The target is a bacterial Cupin type-2 domain-containing protein.

Target sequence: MQNKFSLAAAQEALKQSGQEFTLLLEHGTLAVELYQPHETVKQTPHEQDEVYVIATGESKFFLSGETSQVRAGDFLFVPAAAEHRFLNFSPDFSTWVLFYGPKGGENGIVKKVAIP

Starting minibinder sequence: QVEGLSVSELVLLIKGLMSDFMKEYFPEEFEDFRKNMEKAAKMTPKEIAEFFKQNPSIVSRFNYYYRGYSRYARSEGKEVPKELFNALFKIIRQ

Co-folded model of the target and the binder:
């Protein structure tokens, strides 16, 4: 069973295919991609909660009316159906994307754990 | 070519697979998507590559639509036939 997904290998696969995403893992509701946007577009409103873990480069990130600067190492949570998009991303920008949970997202309020 | 499919059949099959998704999520862009796919279905592989080379925005938009379709198909419990899309991208990039 493959348990490691190399960033470099996934990036090479995208370069060879010309595709902006490659699906790497599916397990139950979980799906994992590497994503390298080719143009600034509204992400389709989708039915699951999702997480971005920025792998390379930097970008502005729009989420539900607010914009922030994101860069490699940042973790982004996007609740199901929330409008979001990457803006002005660097040429080397890439991100892991994880989709999980039921259609419409997990029930309940998002709890944030305080970090000192 | 994918085994057993002409380039025309490949393009039209992909158009068909994506149509419900495109109508639901990109209703204003659906006619342009349909027209471009139908145009490509009438081309040789070399003509397809040249068409997309001269129209990089169409390639970028198709890439974006394919990602959205992939997520949509999975949410419906459907398999995404990645080999068909990979074959089309090979033609586009030759």
């Amino acid at each position: 069973m493959q348990n490691k997904f190399s960033l470099a290998a996934a990036q090479e696969a995208l370069k060879q295919s010309g595709q902006e995403f490659t699906l790497l893992l599916e397990h139950g509701t979980l799906a994992v991609e590497l994503y390298q946007p080719h143009e600034t577009v509204k992400q389709t409103p989708h039915e699951q909660d999702e997480v971005y873990v920025i792998a390379t480069g930097e970008s502005k990130f729009f989420l539900s009316g607010e914009t922030s600067q994101v860069r490699a190492g940042d973790f982004l949570f996007v609740p199901a159906a929330a409008e979001h998009r990457f803006l002005n991303f660097s040429p080397d920008f890439s991100t892991w994307v994880l989709f999980y949970g039921p259609k419409g997202g997990e029930n309940g309020i998002v709890k944030k754990v305080a970090i000192p | 070519q994918v085994e057993g499919l002409s380039v025309s059949e490949l393009v039209l099959l992909i158009k068909g697979l994506m149509s419900d998704f495109m109508k639901e999520y990109f209703p204003e862009e659906f006619e342009d998507f349909r027209k471009n796919m139908e145009k490509a279905a009438k081309m040789t592989p070399k003509e397809i590559a040249e068409f997309f080379k001269q129209n990089p925005s169409i390639v970028s938009r198709f890439n974006y639509y394919y990602r959205g379709y992939s997520r949509y198909a999975r949410s419906e419990g459907k398999e995404v036939p990645k080999e068909l899309f990979n074959a089309l991208f090979k033609i586009i990039r030759q």

All structures and binding effects here are computed predictions, not laboratory measurements.

If we introduce N to L at position 63 and R to V at position 67, should we expect improvement on the reference, the best binder so far? No, expect a steep decline. In the binder's fourth helix, N63 hydrogen-bonds to the backbone of target G18 and E20, while R67 forms a salt bridge with target E33. Hydrocarbon side chains can do neither, which may explain why no reliable pose emerges.

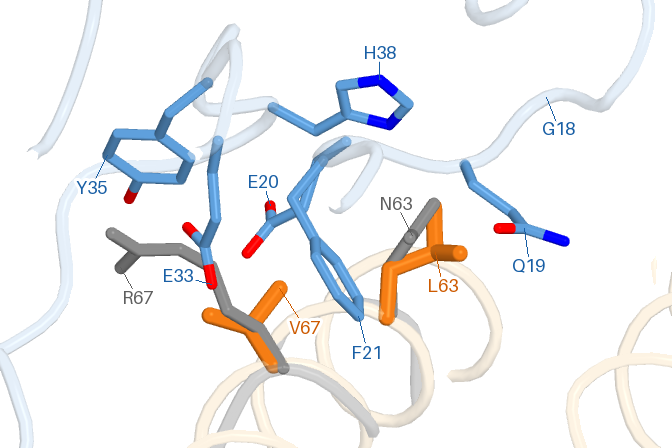
N to L at position 63 and R to V at position 67, overlaid on the reference pose near target G18, E20 and E33, with old side chains gray, new ones orange and target residues blue. Each close-up shows one of several predicted models, with close polar atoms joined by dashes; the discussion ignores those that don't recur across predictions.

What happens to predicted binding with F to E at position 21 and Y to H at position 64? It goes down. Binder position 21, in the first helix, loses its faint touch on target T44. In the fourth helix, H64 keeps target V41 and gains F21, Y35 and T44, but loses the tyrosine's hydrogen bond to the K42 backbone. The pose shifts, and binder N63 loses its bond to target G18.

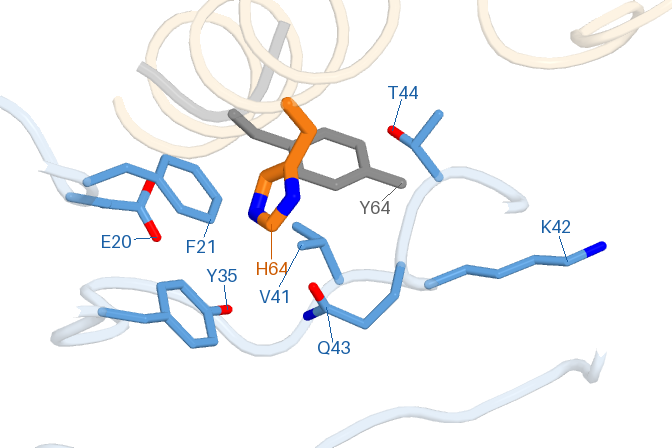
Y to H at position 64, near target Y35, V41 and K42.

Is a design with R to E at position 61, R to Q at position 71 and R to A at position 93 predicted to bind more strongly than the reference? No, more weakly. Position 61 has no lasting contact either way. Q71, in the fourth helix, keeps target H46 and F99 but loses the salt bridge to E50. In the fifth helix, A93 gives up arginine's hydrogen bond to the target K15 backbone and only grazes S17.

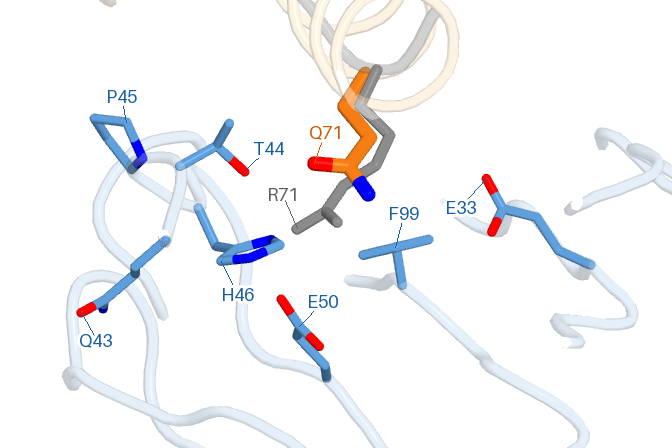
R to Q at position 71, near target H46, E50 and F99.

Is a colleague right that F to N at position 21 and N to D at position 63 would weaken binding? Yes, severely, by prediction, with no dependable pose. Aspartate cannot donate hydrogen bonds as asparagine does and would bring negative charge beside target E20, though the edit at 21 may also contribute.

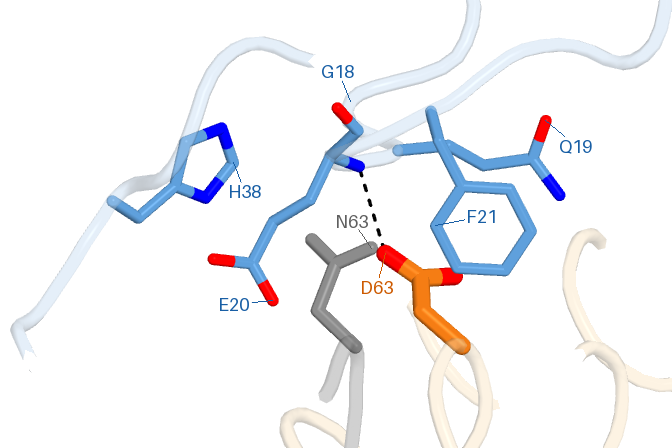
N to D at position 63, near target G18, Q19 and E20.

True or false: R to S at position 67 and R to V at position 71 would boost predicted affinity. False; it plunges, and placement becomes uncertain. These arginines pair with target E33 and E50 and lie against aromatic rings, including F21 and F99. Short, neutral replacements probably lack both the reach and the charge.

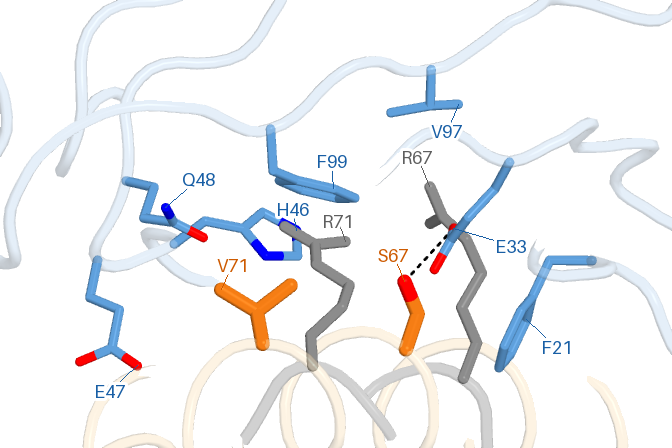
R to S at position 67 and R to V at position 71, near target F21, E33 and F99.

Should we expect improvement from R to Q at position 71 and R to A at position 93 alone? No, expect a decline. Q71 retains only target F99, and A93 has no steady partner. The pair lowers predicted binding without the edit at 61, but their separate shares are unknown.

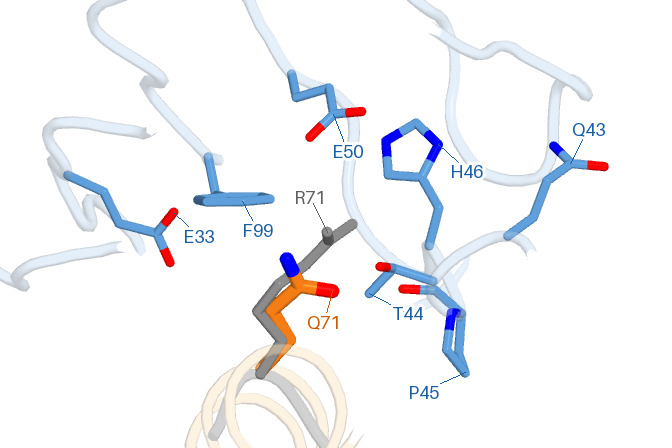
R to Q at position 71, near target H46, E50 and F99.

What happens to binding with R to D at position 61 and K to E at position 82? It likely falls sharply. No trustworthy pose is found, which the old contacts do not explain: binder R61 has no steady partner, and K82, in the fifth helix, only brushes target L23. Reversing both charges might disfavor approach to this glutamate-rich surface.

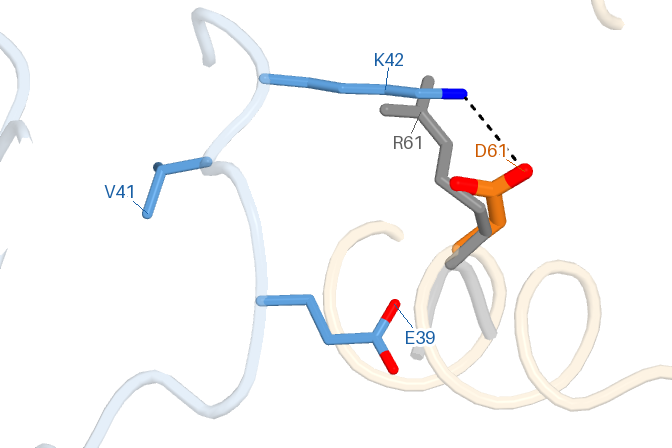
R to D at position 61, near target E39, V41 and K42.

Is a design with F to L at position 26 and K to R at position 82 a stronger predicted binder than the reference? Yes, stronger. L26, in a binder loop, preserves the contact with target T44. R82 now rests against target L23, plausibly through its longer reach, while binder Y64 gains target T44 and binder R74 gains F99. Both edits enter the reference.

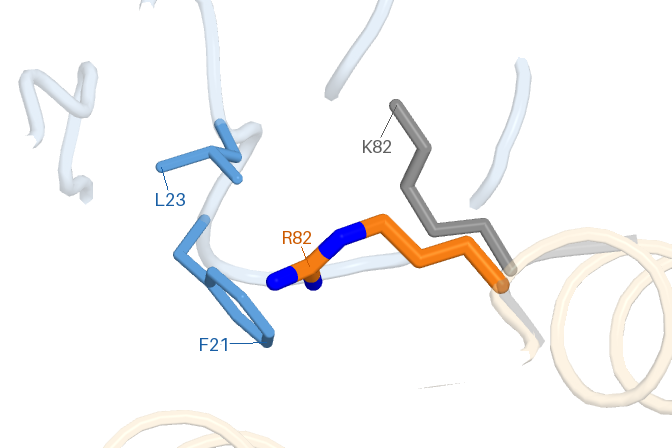
K to R at position 82, near target F21 and L23.

A colleague expects weaker binding from Y to M at position 25 and R to W at position 67; do the predictions agree? Yes, it is much weaker, with no settled pose. Binder Y25, in the first helix, lies against target P45, and methionine removes that ring. Tryptophan could suit target F21 and Y35, but cannot replace arginine's salt bridge to E33.

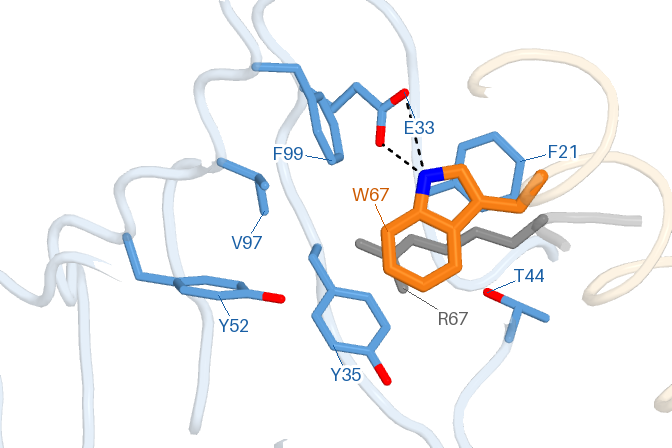
R to W at position 67, near target F21, E33 and Y35.

True or false: N to V at position 63 and R to I at position 74 would raise predicted affinity. False; it drops steeply, leaving no credible pose. Valine forfeits the side-chain hydrogen bonds to the target's G18–E20 loop. Isoleucine may be too short to reach target A31 and F99 as R74 does from the fourth helix.

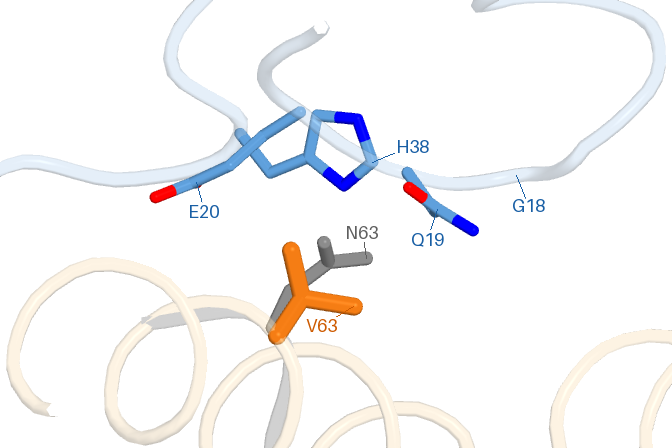
N to V at position 63, overlaid on the reference pose near target G18, Q19 and E20.

If we introduce R to Y at position 82 and F to I at position 89, should we expect improvement? No, expect a large decline and an unresolved pose. In the fifth helix, R82 meets target L23, and F89 covers target G18 and Q19. A flat ring may fit over glycine better than branched isoleucine, but either edit could be responsible.

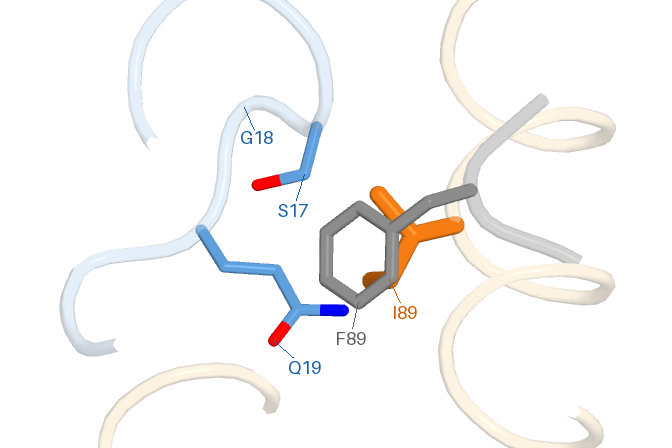
F to I at position 89, near target S17, G18 and Q19.

What happens to binding with Y to E at position 64, R to Q at position 71 and R to A at position 93? It likely goes down. E64 trades a hydrogen bond to the target K42 backbone for bonds to T44. However, Q71 loses target H46 and E50, and A93 loses backbone bonds to target K15 and Q16. That pair has already fared poorly, so E64 need not be at fault.

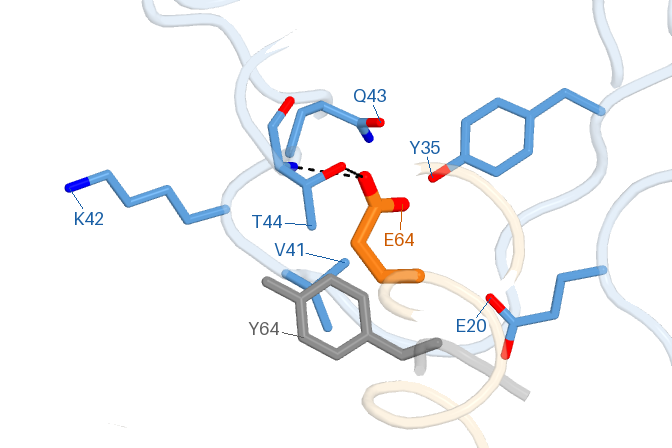
Y to E at position 64, near target V41, K42 and T44.

Is a design with F to P at position 21 and E to M at position 76 predicted to outbind the reference? No, it is far weaker and cannot be placed reliably. Proline may disrupt the first helix where binder F21 meets target T44. At the end of the fourth helix, methionine cannot keep E76's salt bridge to target K103.

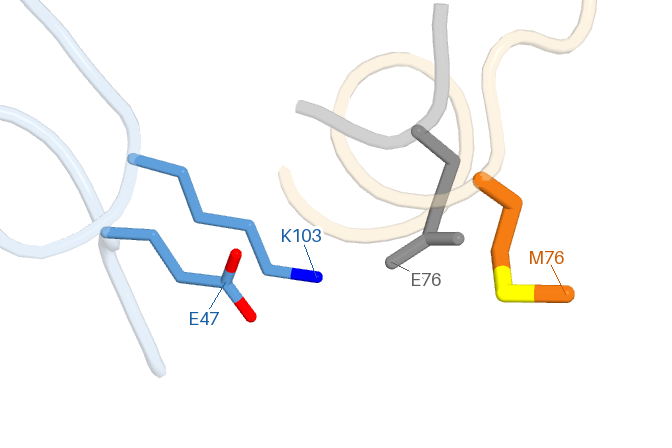
E to M at position 76, overlaid on the reference pose near target E47 and K103.

Is a colleague right to expect poorer binding from S to N at position 70 and R to F at position 74? Yes, predicted binding declines. N70, in the fourth helix, still touches target F21, but F74 leaves target A31 and F99 for E26 and T29. Binder R82 and F89 also lose target L23 and G18, suggesting a poorer fit along the fifth helix.

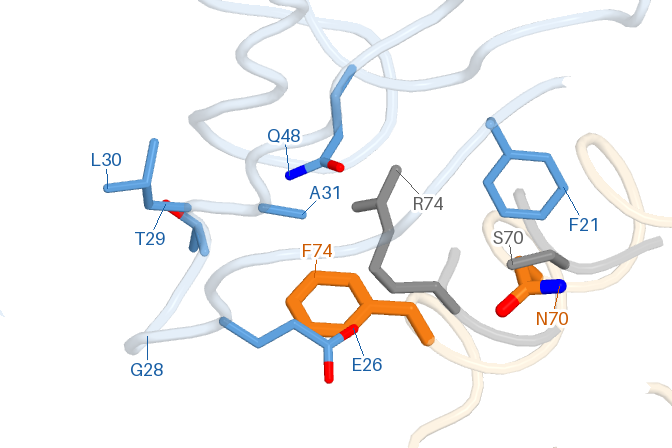
S to N at position 70 and R to F at position 74, near target F21, E26, T29 and A31.

True or false: S to K at position 57 and Y to E at position 64 would boost predicted affinity. True, it goes up. In the fourth helix, K57 reaches target E39 and the T40 backbone, where serine had no steady contact. E64 hydrogen-bonds to target Y35 and T44, both natural donors for a carboxylate. These gains apparently outweigh losses elsewhere, including binder R71's salt bridge to target E50. Both edits join the reference.

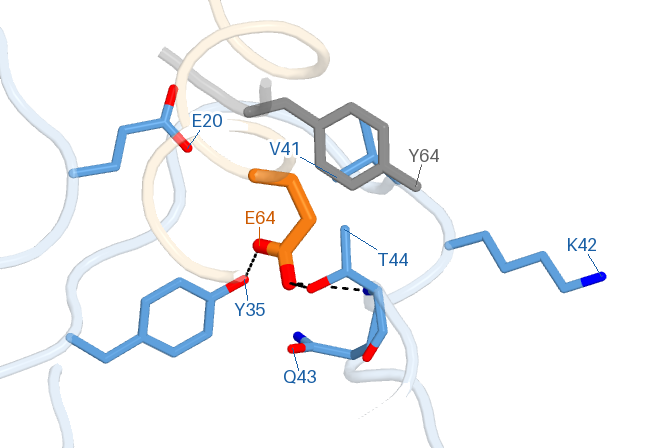
Y to E at position 64, near target Y35, V41 and T44.

Should we expect improvement from L to V at position 26 and E to Q at position 64? No, expect a large decline. Shorter V26 loses target P45 and hardly reaches T44. Q64 keeps target V41 but loses the hydrogen bonds to Y35 and T44, perhaps because a neutral amide accepts them less strongly.

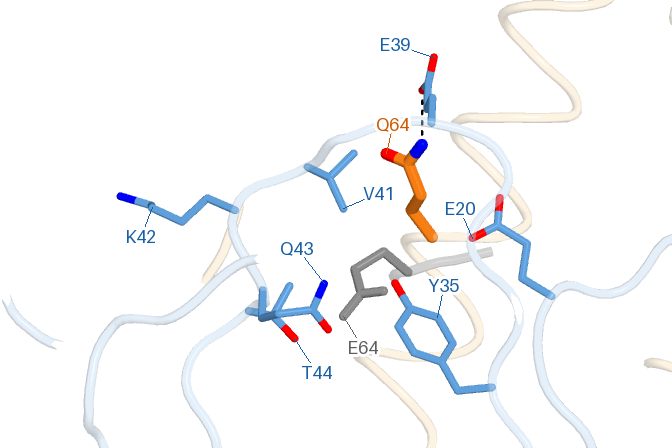
E to Q at position 64, near target Y35, V41 and T44.

What happens to binding with F to M at position 21, R to Y at position 67 and R to L at position 82? It likely collapses, with no convincing pose. Binder R67 now pairs with both target E33 and E50, which neutral tyrosine cannot do. The other edits alter the side chains meeting target T44 and L23, so the cause is not isolated.

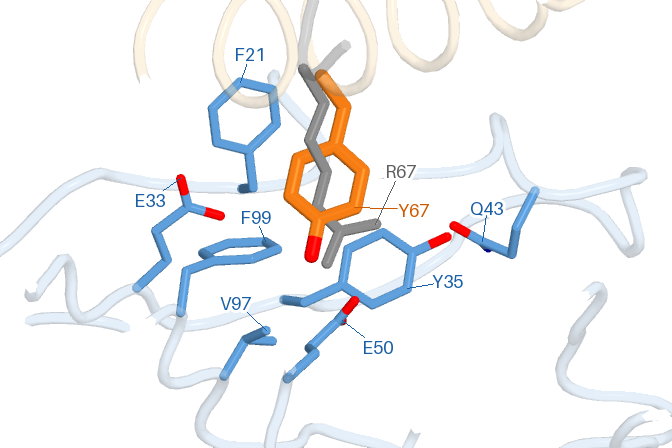
R to Y at position 67, near target E33, Y35 and E50.

Is a design with F to H at position 21, R to Q at position 71 and S to L at position 75 a stronger predicted binder than the reference? Yes, stronger. H21 only skims target T44. Q71 keeps target H46 and F99, exchanging hydrogen bonds to T44 and P45 for ones to H46 and the E47 backbone. L75, in the fourth helix, lies against target E47 and Q48, which serine hardly reached. All three edits are kept. Q71 can thus belong to an improved design, casting suspicion on A93 in the earlier declines.

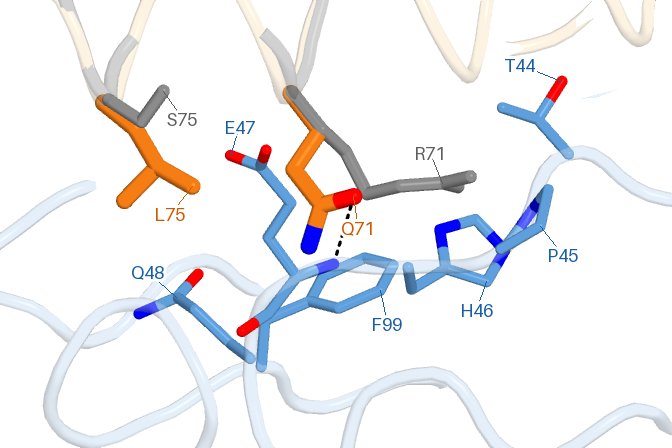
R to Q at position 71 and S to L at position 75, near target H46, E47, Q48 and F99.

This design is the best overall, predicted to bind far better than the start: QVEGLSVSELVLLIKGLMSDHMKEYLPEEFEDFRKNMEKAAKMTPKEIAEFFKQNPKIVSRFNEYYRGYSQYARLEGKEVPRELFNALFKIIRQ

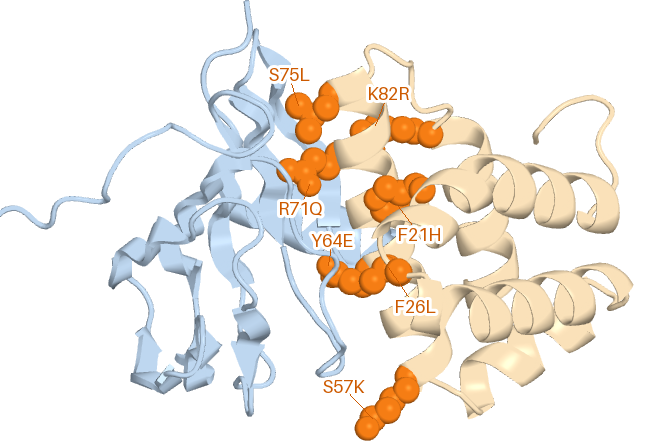
The final complex, with the target pale blue, the binder pale orange and side chains changed from the start as orange spheres.

The predictions favor a binder anchored by its fourth helix. Position 63 suits an amide that hydrogen-bonds to the target backbone at E20. Position 67 suits arginine, which pairs with target E33 and E50 while lying against F21 and Y35. Every design replacing either loses a reliable pose, though always alongside other edits. Nearby, the favored set is lysine at 57 against target E39, glutamate at 64 for Y35 and T44, glutamine at 71 for H46, arginine at 74 for E26 and A31, leucine at 75 for E47 and Q48, and glutamate at 76 for K103.

Around that helix, the predictions favor binder L26 on target T44, R82 on L23, F89 over G18, and R93 reaching the K15 backbone. They disfavor designs that put hydrophobic residues at 63, 67 or 74, shorten 26 or 93, reverse the charges at both 61 and 82, or place proline in the first helix.